Researcher: The target is the twitching motility protein PilT from Vulcanisaeta, possibly just one domain of it.

Target sequence: MNIERIVILDTSAILHSRDLRPLTAMGHLSTTNYVVNELKDARAAVVPEVLNIDVYDISAKEVALARRNYHLPKLLSDTDVSLIVLAMRFRDEKPVVITDDSLLIKFLKKLGIEYLVIFLRRH

Starting nanobody: QVQLQESGGGLVQPGGSLRLSCAASGFAVSDADMRWYRQAPGEEREFVAFISKSGKYTNYADSVKGRFTISRDNGKNTLYLQMNSLKPEDTAVYFCVAALEDRLPSWGQGTQVTVSS

This is the structural model for those sequences.
């Protein structure tokens, strides 16, 4: 029996999507503490608990380890690395990362992690 | 060795309450993001509740919000699900799931909850 697919949201997916309901049809919405911290800095009105998003704790140690293990460059933000960590943690749960960040997408492809570019609800 | 054992299921009347326990061994519950899932016969597994590693973040399926509460006791190394105002639709096998930073998620064997008048 397969569990519901894990849908991993980057910061821009949360900020720029007016309606996350279409994404819930793909699976269970998740993000990281790093994304939540960026949301607090940028748009405090959008909170993951109101949107039924699971927020995972990713440690600085896990981020550092992922950079070494997957050869991730400094140009890739700690927030983006946290999404890779989460995706790799849940790779048996058919993870999909929702992002339009081309640098992140480059490394998702290299690691065999499924992604979807967010064109939903953009203007 | 990571192990999860659910308990506390049983037969209860509609409107009743149960508290499920998930005893963890081989890791500390404070090191894992943890979830409850449930599965009714012939159905796919359904997300129920989530608590993050720090305990700071929780989340619930819309169908259980306000009725179910996820919690844990780090001293007993146990995750809980308090289920109130139970409905026949809550009848299912309930599974706990632990996500650790360096391995695939671990699943318990499940405990049966039956809500019937």
């Amino acid at each position: 029996m397969n569990i519901e697919r894990i849908v991993i949201l980057d910061t821009s997916a949360i900020l720029h999507s007016r309606d996350l309901r279409p994404l819930t049809a793909m699976g269970h919405l998740s993000t990281t503490n790093y994304v939540v911290n960026e949301l607090k800095d940028a748009r405090a009105a959008v909170v993951p608990e109101v949107l039924n998003i699971d927020v995972y704790d990713i440690s600085a140690k896990e981020v550092a380890l992922a950079r070494r293990n997957y050869h991730l460059p400094k140009l890739l933000s700690d927030t983006d690395v946290s999404l890779i960590v989460l995706a790799m943690r849940f790779r048996d749960e058919k993870p999909v990362v929702i992002t339009d960040d081309s640098l992140l997408i480059k490394f998702l492809k290299k690691l065999g992690i499924e992604y979807l570019v967010i064109f939903l609800r953009r203007h | 060795q990571v192990q999860l054992q659910e308990s506390g299921g049983g037969l209860v009347q509609p409107g009743g309450s149960l508290r499920l326990s998930c005893a963890a061994s081989g890791f500390a519950v404070s090191d894992a993001d943890m979830r409850w899932y449930r599965q009714a016969p012939g159905e796919e597994r359904e997300f129920v509740a989530f608590i993050s590693k720090s305990g700071k973040y929780t989340n619930y399926a819309d169908s259980v919000k306000g009725r179910f509460t996820i919690s844990r006791d780090n001293g007993k190394n146990t995750l809980y699900l308090q289920m109130n105002s139970l409905k026949p639709e809550d009848t299912a096998v309930y599974f706990c799931v632990a996500a650790l930073e360096d391995r695939l998620p671990s699943w318990g064997q499940g405990t049966q909850v039956t809500v019937s008048s």

Where does the nanobody sit?

Modeller: Across the target's strand from Asp54 to Asp57, reaching nearby loops and helices that include Asn52, Glu62, Arg89 and Phe90. Both chains are numbered sequentially, without an antibody scheme. None of these binders has been made or tested, so every structure and binding effect is a prediction.

Researcher: The first candidate is Leu104→Lys, in the binder's CDR3. What happens?

Modeller: It is expected to enhance affinity and becomes the running best. The leucine lay against the target's Asp92, while the lysine has no steady partner. Elsewhere, binder Pro105 gains contact with target Ile3 and binder Trp107 hydrogen-bonds to the backbone of target Met1, though binder Phe47 leaves target Asp54. A positive side chain may suit this acidic neighborhood, but no direct contact shows it.

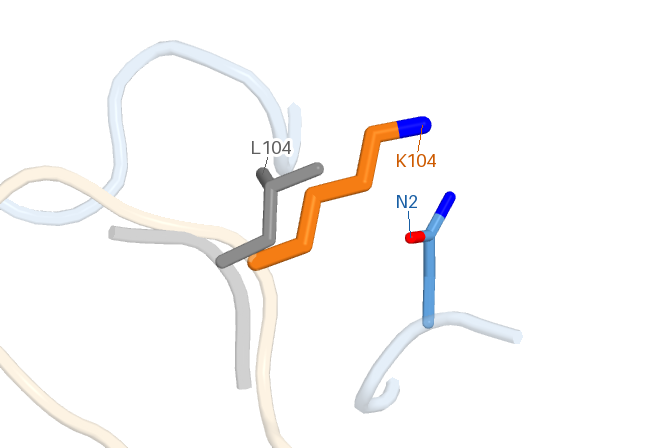
Leu104→Lys with target Asn2, showing the old side chain in gray, the new one in orange and the target in blue. These views use one predicted model apiece and draw its polar contacts as dashes; only those that persist from model to model count as bonds in the text.

Researcher: What about Ser52→Ile with Asn59→Tyr, both in CDR2?

Modeller: The pair is computed to be strongly unfavorable, with no reliable binding pose. Binder Ser52 hydrogen-bonded to target Asp57, and binder Asn59 hydrogen-bonded to target Asp54 while touching Asn52 and Ile53. Both replacements are bulkier and may crowd the strand, but their effects can't be separated.

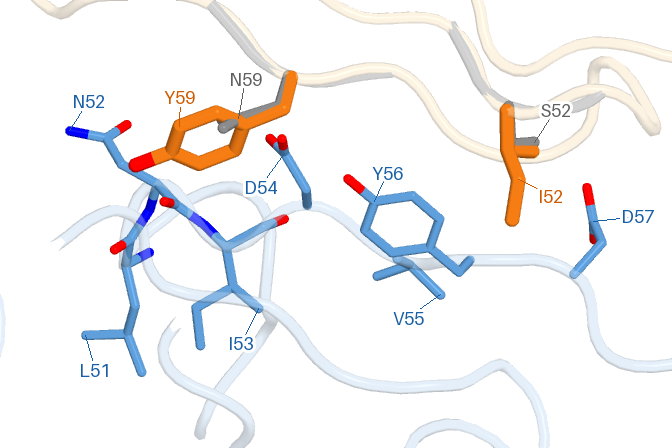
Ser52→Ile and Asn59→Tyr beside the target's stretch from Leu51 to Asp57.

Researcher: And Tyr57→Ser, in the same loop?

Modeller: Expect a large reduction in affinity, as the model finds no convincing complex. The tyrosine rested on the target's Asn33, Val55 and Asp57. Serine keeps a hydroxyl but is probably too small to cover that surface.

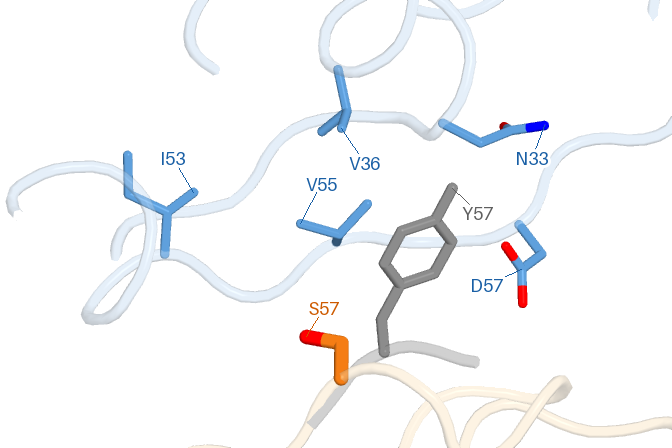
Tyr57→Ser with target Asn33, Val55 and Asp57.

Researcher: Suppose Asp33→Glu in CDR1 comes with Asn59→Ile.

Modeller: That is computed to be highly unfavorable, and the placement becomes uncertain. Binder Asp33 touched target Tyr56 and formed a salt bridge with Arg89, despite the like charge of nearby Asp57. Glutamate carries the charge farther out, while isoleucine cannot make Asn59's side-chain hydrogen bond to target Asp54. Either could be responsible.

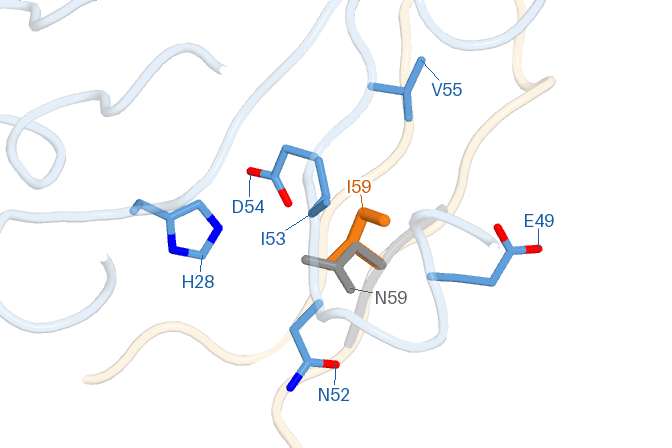
Asn59→Ile with target Asn52, Ile53 and Asp54.

Researcher: How does Ser54→Arg in CDR2 fare?

Modeller: It is expected to reduce affinity sharply. The serine hydrogen-bonded to target Asp57 through both backbone and side chain. Arginine keeps the backbone bond and leans on Asp57 without forming a salt bridge, and binder Lys53 loses its own backbone bond to that aspartate. A short hydroxyl seems to fit this turn better than a long, charged side chain.

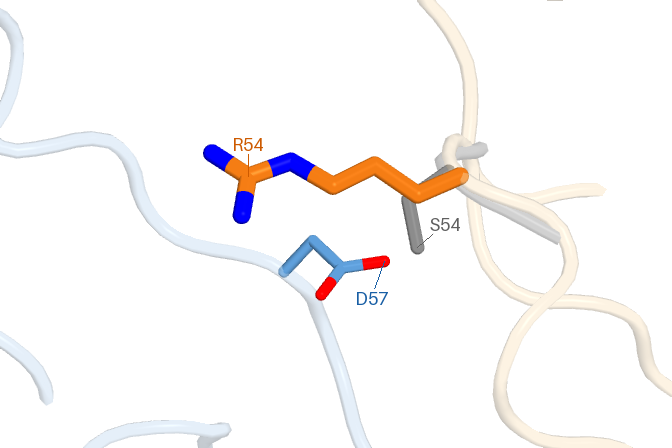
Ser54→Arg beside target Asp57.

Researcher: Next is Ala28→Thr in CDR1 with Pro105→Ala in CDR3.

Modeller: Together they are computed to be favorable, and both join the running best. Binder position 28 has no steady target contact before or after. Pro105 sat against target Ile3, whereas alanine only grazes Met1, Ile3 and Glu93, and binder Lys53 stops packing against target Asp57. These contacts don't explain the gain, and neither mutation can be credited alone.

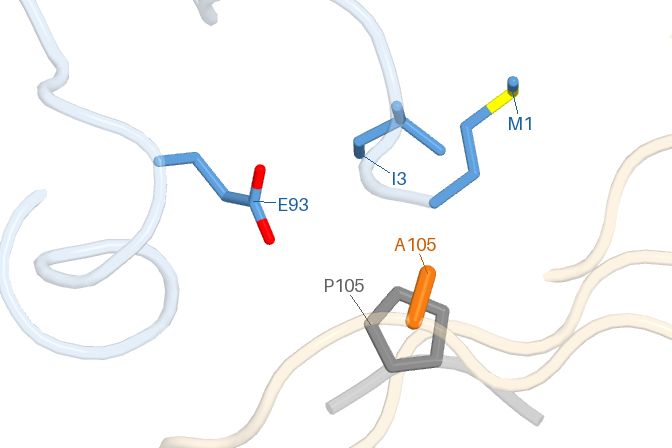
Pro105→Ala with target Met1, Ile3 and Glu93.

Researcher: What follows from Arg35→Ser in CDR1 and Asp102→Asn in CDR3?

Modeller: The pair is expected to enhance affinity, so both are carried forward. Binder Arg35 had a salt bridge with target Asp54 and a hydrogen bond to Tyr56, which the serine merely brushes. Binder Asp102 had a salt bridge with target Arg91; the asparagine instead touches Leu65 and bonds through its backbone to Glu62.

The pose also shifts. Binder Asp33 gains a hydrogen bond to the backbone of target Asp57. In the framework, Glu44 meets target Ile3 and Arg45 pairs backbone to backbone with target Asn2. Binder Tyr57 leaves target Asn33 and Asp57, and binder Trp107 loses its bond to target Met1. The new seating may outweigh the lost salt bridges.

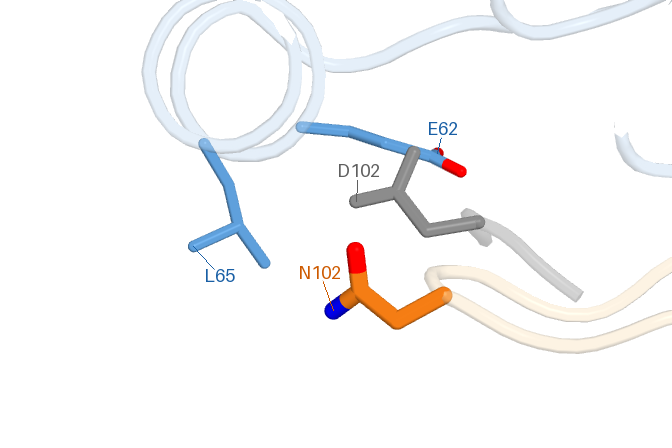
Asp102→Asn with target Glu62 and Leu65.

Researcher: Now Ser52→Tyr, together with Glu101→Ser in CDR3?

Modeller: A steep reduction in affinity is expected, with no dependable pose. Binder Ser52 now only skims target Val55 and Asp57, yet there may be no room for a ring. Binder Glu101 hydrogen-bonded to target Ser59 and lay against Glu62. Serine removes that like-charge pairing but may be too short to reach Ser59.

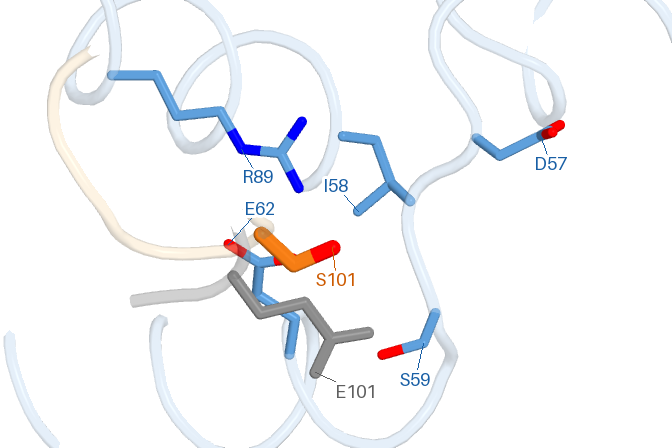
Glu101→Ser with target Ser59, Glu62 and Arg89.

Researcher: What of Asp33→Glu with Asn102→Gly?

Modeller: This candidate is computed to be very unfavorable and has no clear docking position. A longer acid could disturb binder Asp33's fit among target Tyr56, Asp57 and Arg89. Glycine removes the side chain that reached target Leu65 and may loosen CDR3. Glutamate at 33 again has a partner mutation, so its own effect stays unknown.

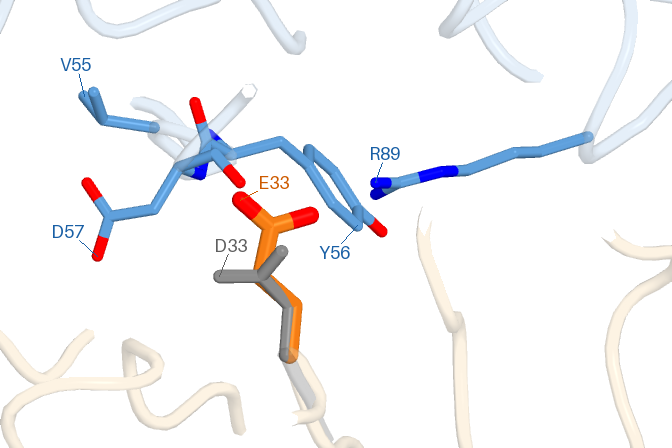
Asp33→Glu with target Tyr56, Asp57 and Arg89.

Researcher: And Lys56→Arg with Tyr57→Arg, side by side in CDR2?

Modeller: They are expected to reduce affinity greatly, leaving the complex poorly defined. Binder Lys56 was already near the target's positive Lys40, and arginine keeps that charge. The other arginine adds more positive charge and removes the ring that lay on target Val55, which plausibly costs nonpolar contact.

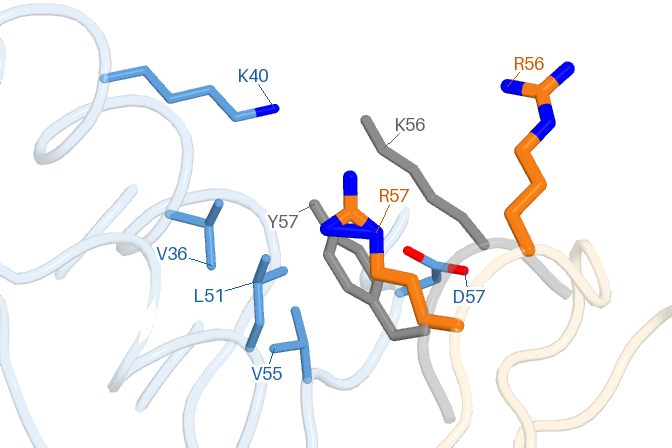
Lys56→Arg and Tyr57→Arg with target Val36, Lys40 and Val55.

Researcher: How about Asn59→Glu plus Lys104→Asn?

Modeller: The combination is computed to be strongly unfavorable, and no trustworthy pose emerges. Binder Asn59 hydrogen-bonded to target Asp54 and the backbone of target Asn52, and glutamate would put acid beside acid. In the running best, binder Lys104 now lies along target Arg91 and forms a salt bridge with Asp92, which neutral asparagine cannot do. Both changes could contribute.

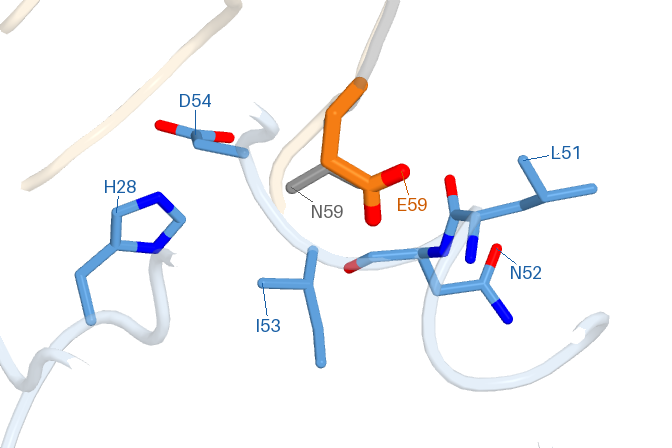
Asn59→Glu with target His28, Asn52 and Asp54.

Researcher: What does Asn59→His do alone?

Modeller: It is expected to reduce affinity, though less drastically. Histidine keeps the hydrogen bonds to target Asp54 and the Asn52 backbone, and still touches Asn52. The contacts therefore don't account for the decline; perhaps the small amide simply fits better than a ring.

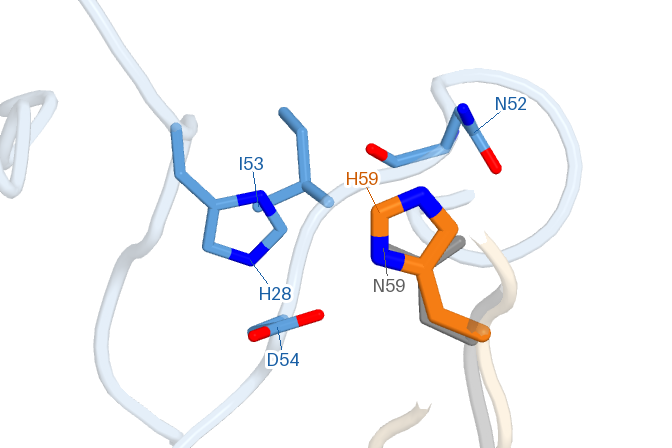
Asn59→His with target Asn52, Ile53 and Asp54.

Researcher: Take Asp33→Ile with Glu101→Tyr.

Modeller: That is computed to be severely unfavorable, with the binder's position unresolved. Both mutations remove an acid from beside a target acid, which might sound helpful. But isoleucine cannot replace binder Asp33's salt bridge with target Arg89, and tyrosine may fit poorly where binder Glu101 bonded to target Ser59.

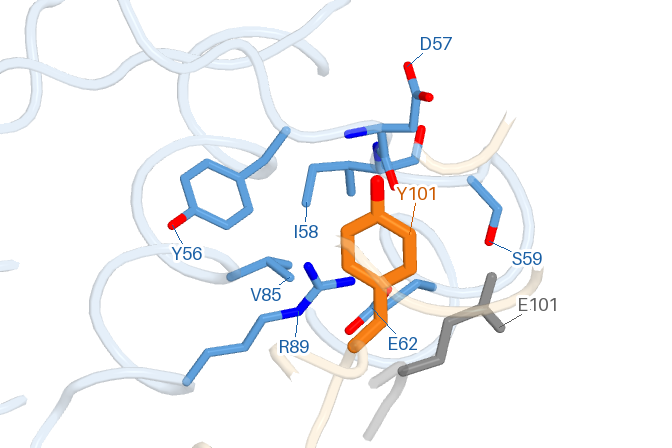
Glu101→Tyr with target Ser59, Glu62 and Arg89.

Researcher: And Tyr57→Trp with Lys104→Tyr?

Modeller: Affinity is expected to fall a long way, and the pose is again unreliable. Tryptophan is aromatic but may be too large for the spot on target Val55. Tyrosine at binder position 104 gives up the salt bridge to target Asp92. The blame can't be divided.

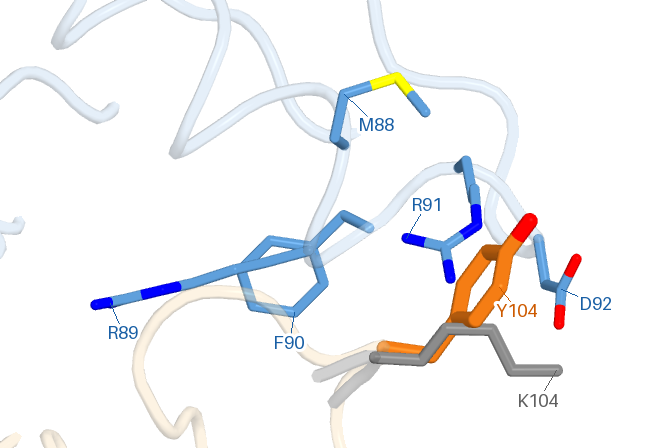
Lys104→Tyr with target Arg91 and Asp92.

Researcher: What happens with Ser52→Gly?

Modeller: It is computed to be favorable and enters the running best. The serine had only glancing contact with target Val55 and Asp57, and glycine has no steady contact. Binder Asp33 loses both its like-charge encounter with target Asp57 and its salt bridge with Arg89, while binder Asn102 leaves target Leu65. Extra room or flexibility may let CDR2 settle, which would fit the poor showing of candidates with isoleucine or tyrosine here.

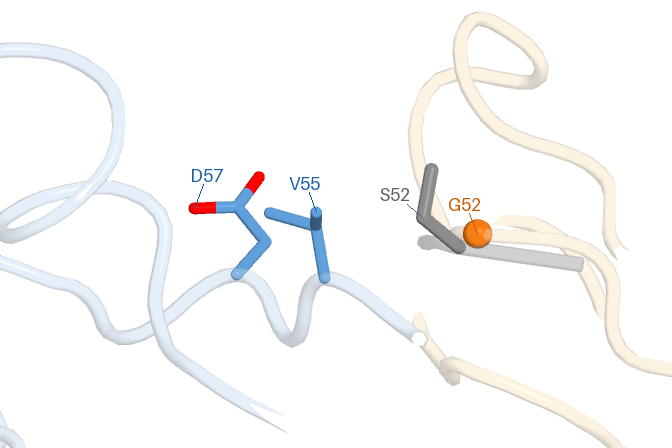
Ser52→Gly with target Val55 and Asp57.

Researcher: And Tyr57→Arg by itself?

Modeller: A large reduction in affinity is expected, with no credible pose, even though binder Lys56 is unchanged. As with serine, the ring resting on target Val55 is gone. Since the tryptophan candidate also fared badly, size may matter as well as aromatic character.

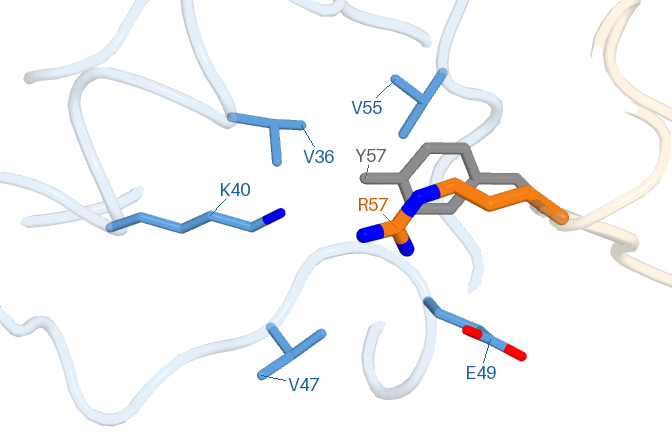
Tyr57→Arg with target Val36, Lys40 and Val55.

Researcher: What about Phe50→Pro with Lys53→Gly, in CDR2?

Modeller: The pair is computed to be highly unfavorable, and the model cannot place the binder with any certainty. Binder Phe50 covered target Asp54, Val55 and Tyr56; proline loses that broad face and may distort the binder's strand. Binder Lys53 touched target Asp57 and hydrogen-bonded to its backbone, and glycine has no side chain to offer there.

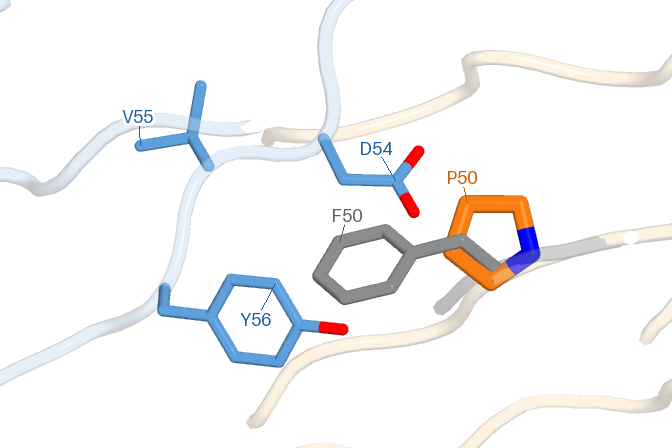
Phe50→Pro with target Asp54, Val55 and Tyr56.

Researcher: Which design comes out best overall?

Modeller: The one carrying Ala28→Thr, Arg35→Ser, Ser52→Gly, Asp102→Asn, Leu104→Lys and Pro105→Ala. It is expected to have much higher affinity than the starting nanobody, and its interface is predicted with confidence.

Its sequence: QVQLQESGGGLVQPGGSLRLSCAASGFTVSDADMSWYRQAPGEEREFVAFIGKSGKYTNYADSVKGRFTISRDNGKNTLYLQMNSLKPEDTAVYFCVAALENRKASWGQGTQVTVSS

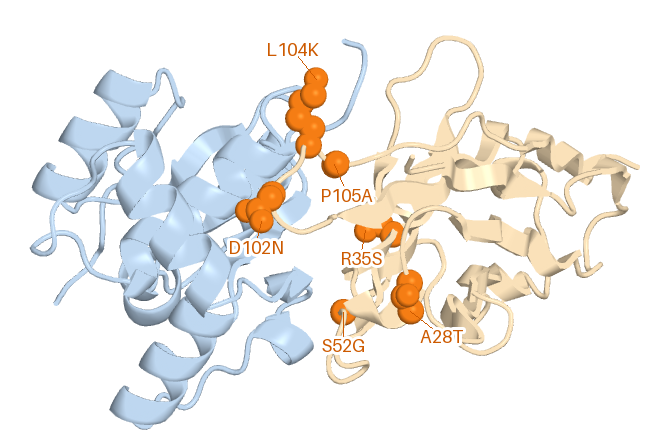
The whole final complex, with the target pale blue, the binder pale orange and side chains that differ from the start as orange spheres.

Researcher: So what does this target want from a binder?

Modeller: The predictions favor aromatic cover on the target's central strand, from binder Phe47, Phe50 and especially Tyr57. Polar residues flank it: binder Asn59 bonds to target Asn52 and Asp54, and binder Asp33 and Lys53 bond to the backbone of target Asp57. Small residues are favored at binder positions 52 and 54, glycine and serine respectively.

In CDR3, the favored design has Glu101 reaching target Ser59, Asn102 bonding through its backbone to Glu62, Lys104 pairing with Asp92, and small alanines at 99 and 105 against Phe90. Framework Glu44, Arg45 and Trp107 hold the target's N-terminal segment. Many of these roles are inferred from contacts or paired mutations.

The predictions argue against replacing binder Tyr57 or Asn59, adding bulk at 52 or 54, and judging a mutation by charge alone. Here, fit along the strand appears to matter more than keeping every salt bridge.